The target is holo-[acyl-carrier-protein] synthase.

Target sequence: MTKRIRKLVKRWGDKFLRRVFTPNERKELKTSLYPYESLAGKFAAKEAFLKALGKGLFEIPFLEIEVLREEKGKPFISLYGKAKQMVQEINIKNIHLSISHDGGIAVAFVILEVSDEACYPRRNERT

Starting minibinder: NKKKNKDDPSLRVAFYFVNDKDYDPEEEKELEELKKQYMNVKSLEGLKKFKKKLEEKLKNAKSKILRKAIKRIIKMAEEILKEYEEEEKKKKKQ

Predicted structure:
């Protein structure tokens, strides 16, 4: 099940990993019991986040989207640079992230909660 | 569905799959269609419709991998919907 991810990591090499994953993410992978599943989960989370934001690789580097786990295993996203700026510009209030690996597939699910764009028409001005 | 957008925060929903095994091409096609079909969820009502469509797709999904992926996404959607519904009930009682 993790065999194909190992092939991708071996083929990608250290240079590619350093371009995609932050130092903290790589440190977390080194201490993981299932490093290839963790890698696949982090990659899926970054891609899901970009898709939810409506942006692609050329607009936001993967290094600006950091996916780590709390001590109890809950995944969370930290944002830097352009990723952080875009989240602020569109008023994202909450980021929901779930990562699951089962049966040889890693799934990441991202929900961005945006406060202003679709909330309400400004019919009557608030004072 | 203009009324729904007026009442709810805007949601942007996405998921992504990384497959680490040789897979049935039809399963991959279905996974990609699933990702494409639901990228534009913009409201809590949209999230409810998204969950219902996933539940319908689950009834007809035969692959264990596809079924597990769909079940995981449904569970996440249910948790979010439950949280938001509880918040709405508290607001209406005020």
């Amino acid at each position: 099940m993790t065999k194909r991810i190992r092939k991708l990591v071996k083929r990608w090499g250290d240079k590619f990993l350093r371009r995609v994953f932050t130092p903290n993410e790589r440190k977390e992978l080194k201490t993981s019991l299932y490093p290839y599943e963790s890698l696949a989960g982090k990659f899926a989370a970054k891609e899901a986040f970009l898709k939810a934001l409506g942006k692609g690789l050329f607009e936001i580097p993967f290094l600006e989207i950091e996916v780590l786990r709390e001590e109890k295993g809950k995944p969370f996203i930290s944002l830097y640079g352009k990723a952080k700026q875009m989240v602020q510009e569109i008023n994202i209030k909450n980021i929901h992230l779930s990562i699951s690996h089962d049966g040889g597939i890693a799934v990441a699910f991202v929900i961005l909660e945006v406060s202003d764009e679709a909330c309400y028409p400004r019919r009557n001005e608030r004072t | 569905n203009k009324k729904k957008n007026k009442d709810d925060p805007s949601l942007r929903v996405a998921f992504y799959f990384v497959n680490d095994k040789d897979y049935d091409p039809e399963e991959e096609k279905e996974l990609e269609e699933l990702k494409k079909q639901y990228m534009n969820v913009k409201s809590l009502e949209g999230l409810k419709k998204f969950k219902k469509k996933l539940e319908e797709k689950l009834k007809n999904a035969k692959s264990k991998i596809l079924r597990k992926a769909i079940k995981r996404i449904i569970k996440m959607a249910e948790e979010i919907l439950k949280e938001y519904e509880e918040e709405e009930k508290k607001k209406k009682k005020q």

All structures and changes in binding here are computed predictions, unconfirmed by measurement.

Problem: Do the binder mutations Arg12Gln and Met76Phe reduce its affinity for the target?

Solution: No, predicted affinity seems steady, so the starting design remains the incumbent, the best so far. On the binder's strand, Gln12 hydrogen-bonds to the backbone of target Ala52, where arginine used Leu53. In the third helix, Phe76 adds target His96, Leu97 and Ile111 to its neighbours, without net benefit.

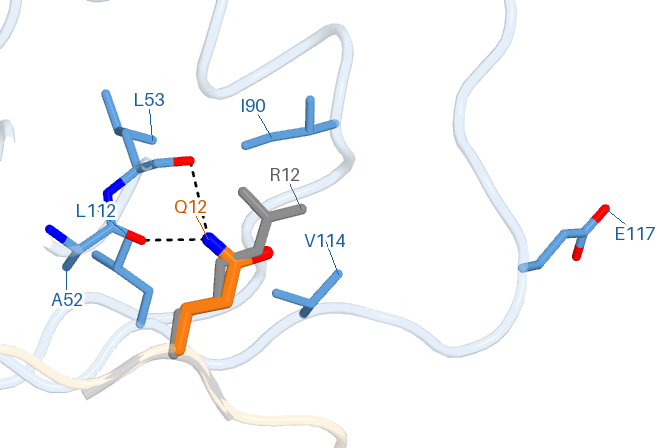
Arg12Gln near target Ala52, Leu53 and Val114, with the old side chain gray, the new one orange and target residues blue. Only one of the repeated predictions is pictured each time, with dashes for its possible hydrogen bonds; only those that persist from model to model count as bonds in the text.

Problem: Would dropping the design with Arg12Met and Ala14Val mean missing a better binder?

Solution: No, predicted binding declines. The strand slips by two residues: binder position 12 pairs with target Val110 instead of Leu112, and position 14 with Ala108 instead of Val110. The new hydrophobic side chains may favor this alignment, which loses the backbone bond to target Val114.

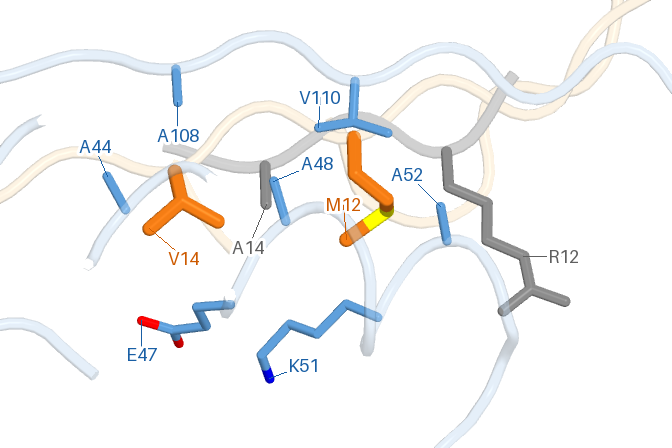
Arg12Met and Ala14Val near target Ala48, Ala108 and Val110, with the old binder laid onto the new pose.

Problem: Do Asp20Glu and Phe50Trp weaken or strengthen the binder's grip?

Solution: Neither, the modelled grip is essentially unchanged. In the loop after the strand, Glu20 gives up aspartate's hydrogen bonds to target Thr2 and Gly104. The larger Trp50, in the second helix, rests more fully against target Phe109, perhaps compensating.

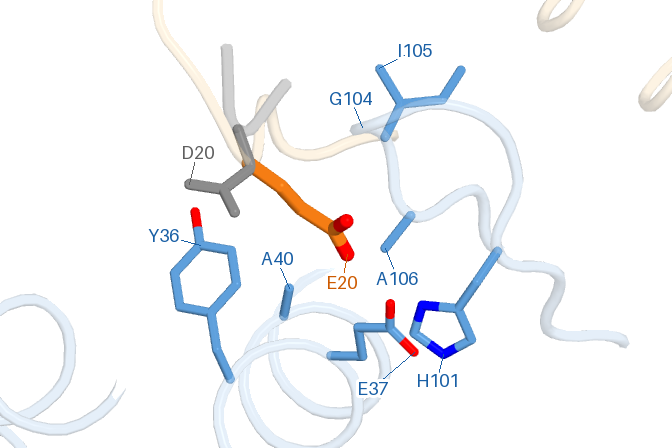
Asp20Glu near target Gly104 and Ile105.

Problem: Do Ser10Asn and Val13Ala reduce affinity?

Solution: No, computed affinity holds steady. At the strand's start, Asn10 keeps the backbone bond to target Val114 and also leans against it. The smaller Ala13 loses target Phe109 but retains Ile111. Neither mutation is carried forward.

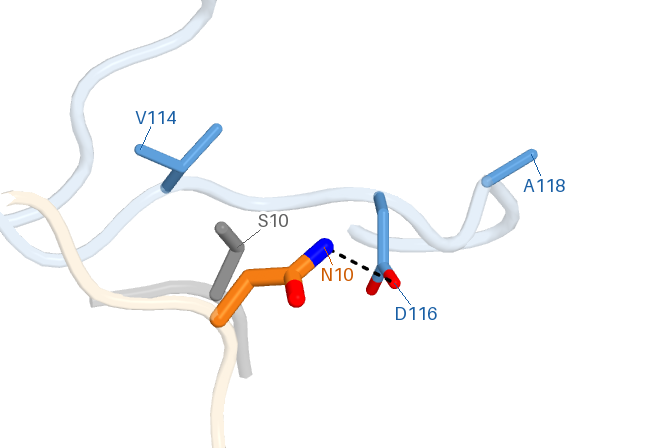
Ser10Asn near target Val114 and Asp116.

Problem: Would leaving out Ser10Asn with Ile73Gln mean missing a better binder?

Solution: Yes, this design is predicted to bind far better and becomes the incumbent. Asn10 adds a hydrogen bond to target Asp116, while Gln73, in the third helix, leaves target Val107 but keeps Phe109. The binder shifts, bringing its Phe15, Asp20 and Lys21 against target Val107, Lys3 and Ile105, respectively. Ser10Asn brings no gain alongside Val13Ala, so its partner seems to matter, but neither mutation is tested alone.

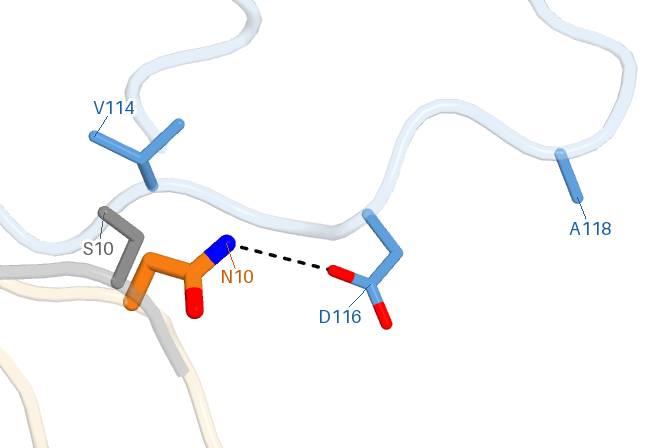
Ser10Asn beside target Val114, Asp116 and Ala118.

Problem: Do Leu47Arg and Lys68Arg loosen or tighten the grip?

Solution: They loosen the predicted grip greatly, and no reliable bound arrangement emerges. In the incumbent, Leu47 in the second helix grazes target Ile111, and Lys68 in the third bonds to target His101 and Asp102. Arginine may bring charge into a hydrophobic spot or fit those polar partners poorly.

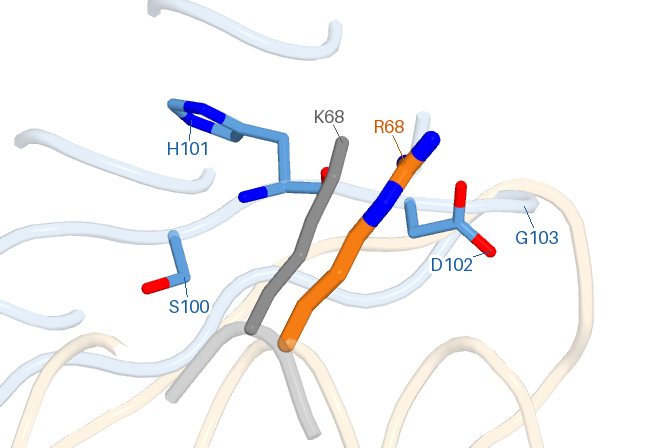
Lys68Arg laid onto the earlier pose, near target His101 and Asp102.

Problem: Do Tyr16Phe and Lys35Pro lower affinity?

Solution: Yes, predicted affinity falls sharply. On the strand, Phe16 keeps tyrosine's contacts with target Ala44, Glu47, Ala48 and Lys51, and Pro35 removes a positive charge near that lysine. Neither change readily explains the fall. Proline may disrupt the binder's first helix, and binder Ala14, Phe15 and Asp20 do lose contacts.

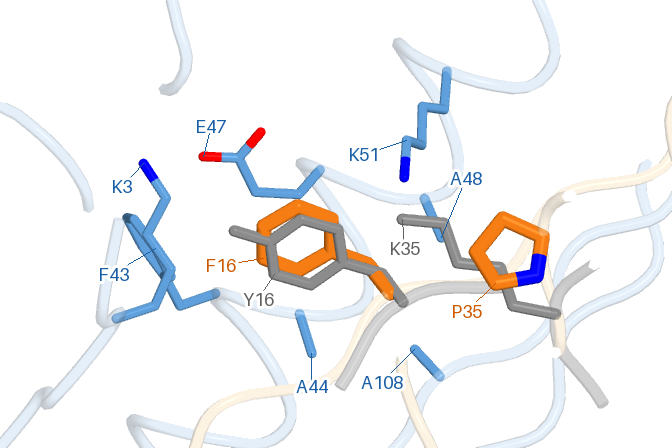
Tyr16Phe and Lys35Pro with target Ala44, Glu47 and Lys51.

Problem: Would discarding Tyr16Ser with Ile65Pro forfeit a better binder?

Solution: No, modelled binding declines steeply. Ser16 hydrogen-bonds to target Glu47 but no longer reaches Ala44 or Lys51. In the third helix, Ile65 nestles among target Ser100, His101, Asp102, Ile105 and Val107, whereas proline meets only Asp102. Lost packing at either site could be responsible.

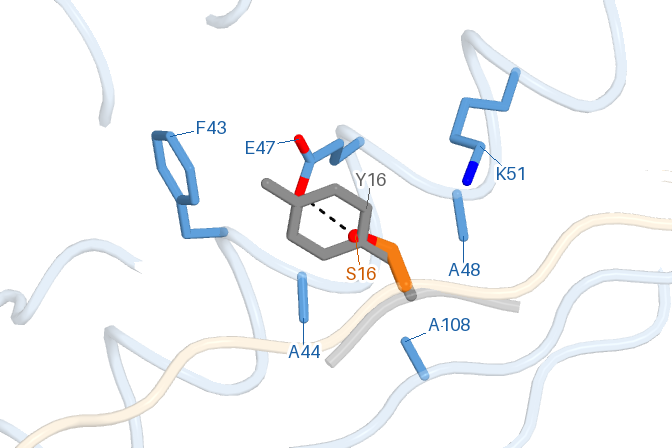
Tyr16Ser near target Glu47 and Ala48.

Problem: Do Tyr16Asp and Arg72Leu weaken or strengthen the grip?

Solution: They are predicted to weaken it greatly. Asp16 forms a salt bridge with target Lys51, but loses Ala44 and sits near the similarly charged Glu47. In the third helix, Leu72 replaces a hydrogen bond to target Ser100 with nonpolar contact at Ser100 and Val107. The gains apparently cannot offset the costs.

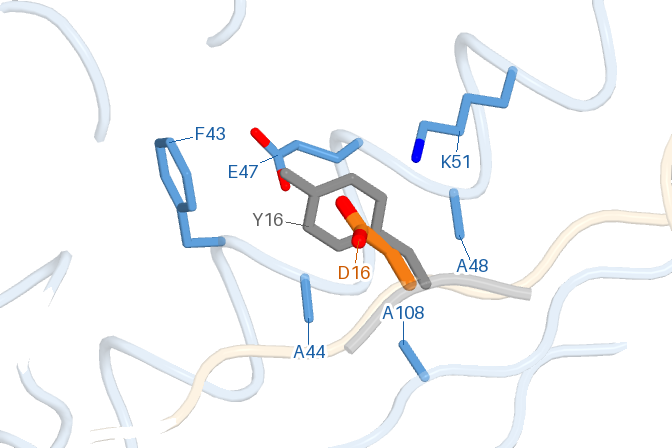
Tyr16Asp near target Glu47 and Lys51.

Problem: Do Asp20Glu and Lys21Asp reduce affinity?

Solution: Yes, computed affinity drops sharply, and the binder's placement becomes uncertain. The incumbent's Asp20 bonds to the target backbone at Lys3, Arg4 and Gly104, while its Lys21 lies against target Gly103 and Ile105. Lengthening one side chain and reversing its neighbour's charge may unseat this loop.

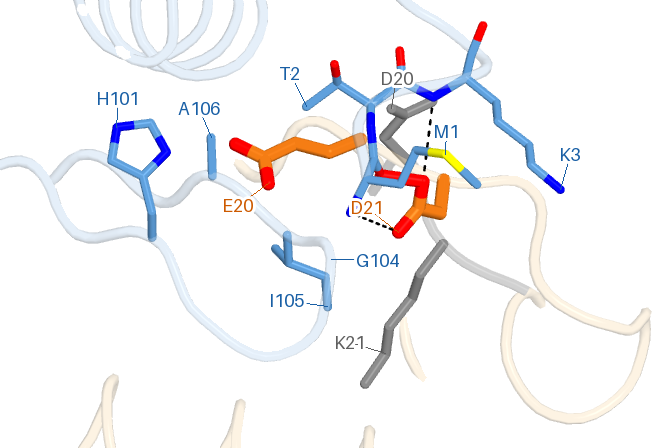
Asp20Glu and Lys21Asp with target Lys3, Gly104 and Ile105.

Problem: Would dropping Lys21Pro with Lys91Arg mean missing a better binder?

Solution: Yes, predicted binding improves, and this design becomes the incumbent. Pro21 gives up lysine's contacts and only brushes target Arg4, while binder Phe17 and Tyr23 now meet target Ile105. Proline may stiffen the loop in a useful shape. Position 91, in the third helix, has no lasting target contact before or after, though a contribution cannot be excluded.

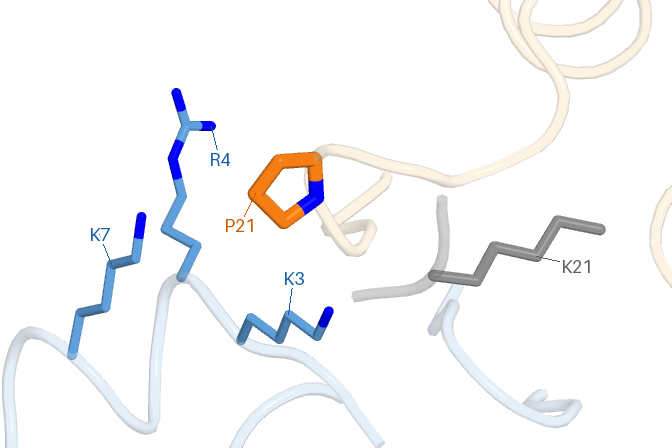
Lys21Pro near target Lys3 and Arg4, with the old binder laid onto the new pose.

Problem: Do Tyr16Glu and Tyr84Leu loosen or tighten the grip?

Solution: The modelled grip is much looser. Like aspartate, Glu16 pairs with target Lys51 but loses Ala44 and approaches the negative Glu47. In the third helix, Leu84 lacks the hydroxyl that lets tyrosine hydrogen-bond to target Glu113. Both mutations plausibly hurt.

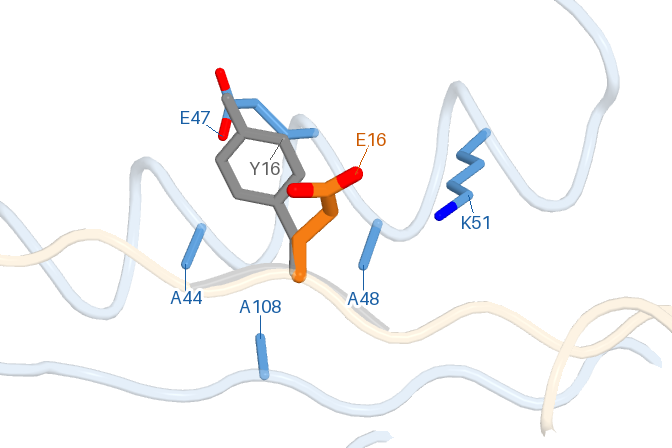
Tyr16Glu near target Ala44, Glu47 and Lys51.

Problem: Do Arg12Ile and Asp20Leu lower affinity?

Solution: Yes, predicted affinity decreases. Both positions keep their backbone pairing, but Ile12 loses the hydrogen bond to target Leu53, and Leu20 the one to target Lys3. Their new contacts, with target Tyr120 and Glu37 respectively, seem a poor exchange.

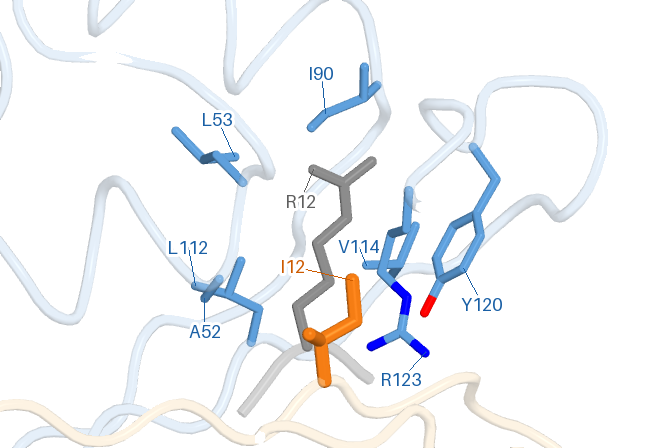
Arg12Ile near target Leu53, Val114 and Tyr120.

Problem: Would leaving out Arg72Leu with Glu87Val forfeit a better binder?

Solution: No, binding is expected to be far weaker. Leu72 again loses the hydrogen bond to target Ser100, settling against His101, Asp102 and Val107 as the binder shifts. Position 87, further along the helix, has no stable target contact in either form. Suspicion falls on Arg72Leu, although valine could also destabilize the helix.

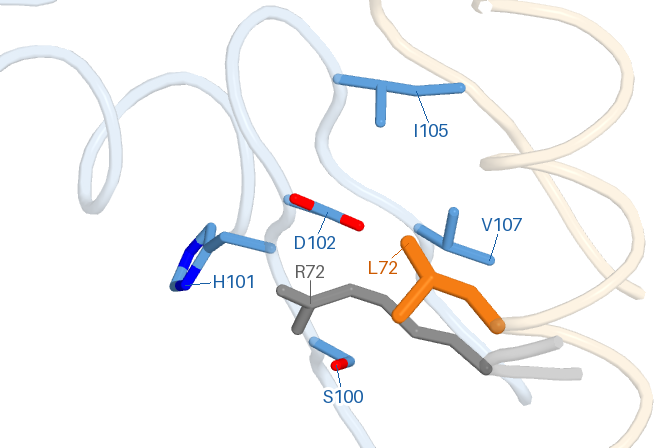
Arg72Leu near target Ser100 and Asp102, with the old binder laid onto the new pose.

Problem: Do Phe15Met and Phe17Ile weaken or strengthen the grip?

Solution: Neither, the predicted grip is about the same, and the incumbent stays. Met15 keeps target Val107 and adds Phe109, while Ile17 only skims target Ile105 and Val107, where phenylalanine sits snugly. This face of the strand seems to tolerate other hydrophobic shapes.

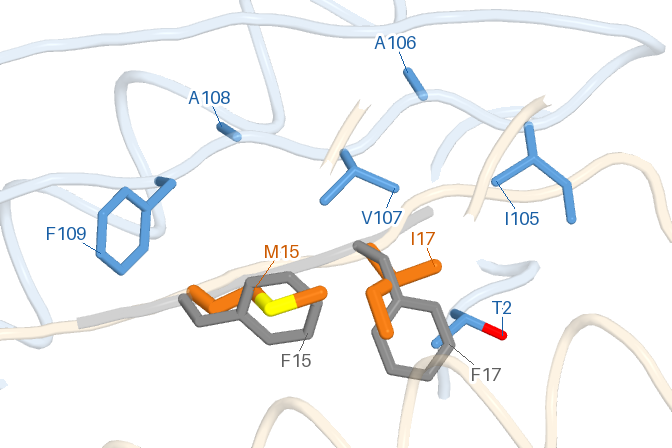
Phe15Met and Phe17Ile with target Ile105, Val107 and Phe109.

Problem: Do Asp20Leu and Tyr84Leu reduce affinity?

Solution: Yes, computed affinity falls steeply. Both leucines touch the target, but the hydrogen bonds to its Lys3 and Glu113 disappear and the binder moves. Each mutation also appears in an earlier poorer design, suggesting that these polar anchors matter.

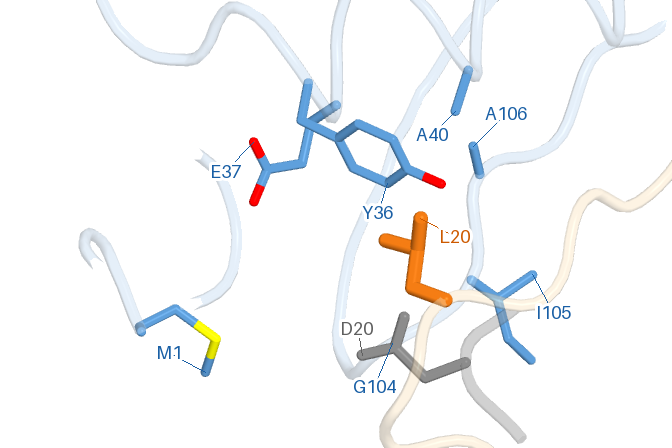
Asp20Leu near target Gly104 and Ile105.

Problem: Would discarding Lys3Val with Tyr16Lys mean missing a better binder?

Solution: No, predicted binding is far worse, with no dependable model of the complex. The binder's own Lys3, in its opening loop, has no persistent target contact. Its Tyr16 covers target Ala44, Glu47 and Ala48, so replacing that ring with a flexible, charged chain is the likelier cause.

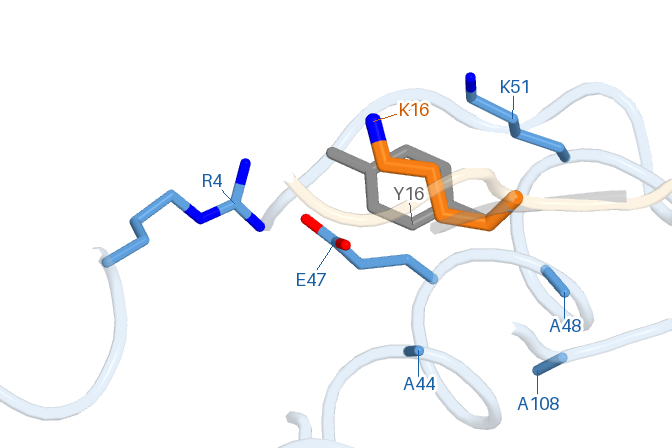
Tyr16Lys near target Ala44, Glu47 and Ala48.

Problem: Do Lys6His and Phe17Asp loosen or tighten the grip?

Solution: They greatly loosen the modelled grip, leaving the binder's position unresolved. Binder Lys6, also in the opening loop, has no regular target partner, whereas Phe17 rests on target Ile105 and Val107. Burying aspartate against those hydrocarbons is probably costly.

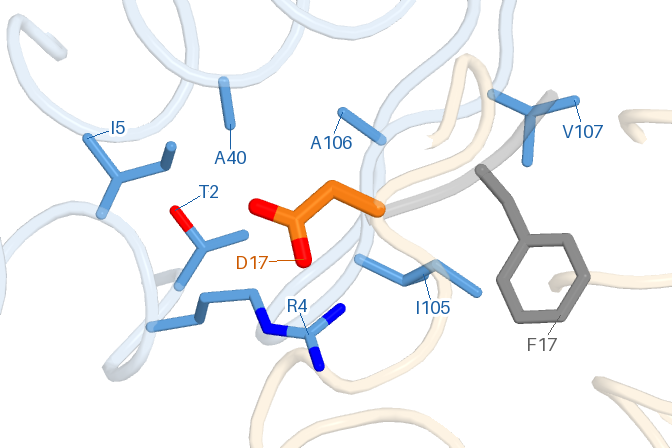
Phe17Asp laid onto the earlier pose, near target Ile105 and Val107.

Problem: Do Phe15Asp and Phe50Ile lower affinity?

Solution: Yes, predicted affinity drops sharply, and no convincing complex emerges. Binder Phe15 lies against target Val107, on the same hydrophobic face, where a charge probably fits poorly. Binder Phe50 makes no sustained target contact in the incumbent, though replacing it could disturb the binder's fold.

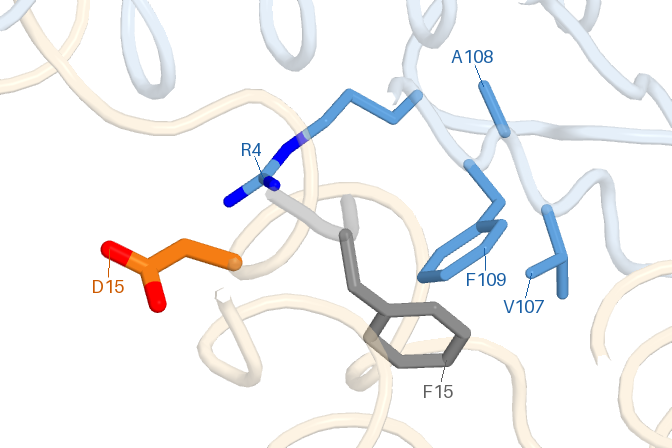
Phe15Asp laid onto the earlier pose, near target Val107 and Phe109.

The best design overall carries Ser10Asn, Lys21Pro, Ile73Gln and Lys91Arg. It is predicted to bind far better than the start, with a confidently modelled interface.

Final sequence: NKKKNKDDPNLRVAFYFVNDPDYDPEEEKELEELKKQYMNVKSLEGLKKFKKKLEEKLKNAKSKILRKAIKRQIKMAEEILKEYEEEEKKRKKQ

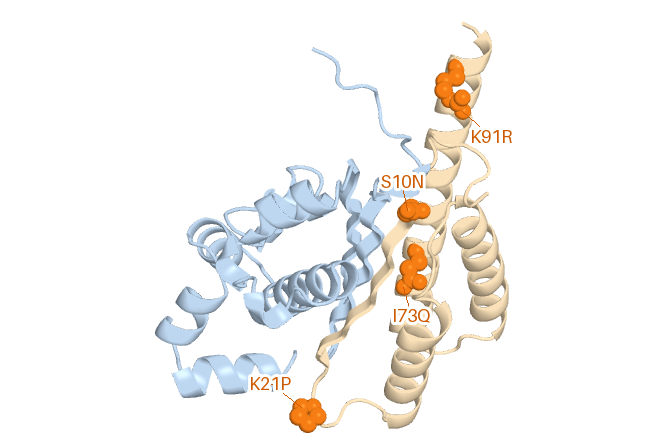
The final complex, with the target pale blue, the binder pale orange and side chains that differ from the start as orange spheres.

The predictions favor a binder strand whose residues 10 to 20 pair, backbone to backbone, with the target from Val114 back to Gly104. On one face, binder positions 15 and 17 suit hydrophobic side chains against target Val107 and Ile105. On the other, the favored residues are a small Ala14 and a Tyr16 covering target Ala44, Glu47 and Ala48. Every design replacing that tyrosine fares far worse, even with phenylalanine.

Around this core, the predictions favor polar anchors: binder Asn10 to target Asp116, binder Arg12 and Asp20 to the target backbone, binder Lys68 and Arg72 to target His101 and Ser100, and binder Tyr84 to target Glu113. The binder's hydrophobic Ile65 supplies packing, and its Pro21 and Gln73 accompany the gains.

Because the mutations come in pairs, these individual preferences remain inferences. The predictions argue against charges at binder positions 15 to 17, hydrophobic replacements for the polar anchors, proline in the helices, and changes that slide the strand out of alignment.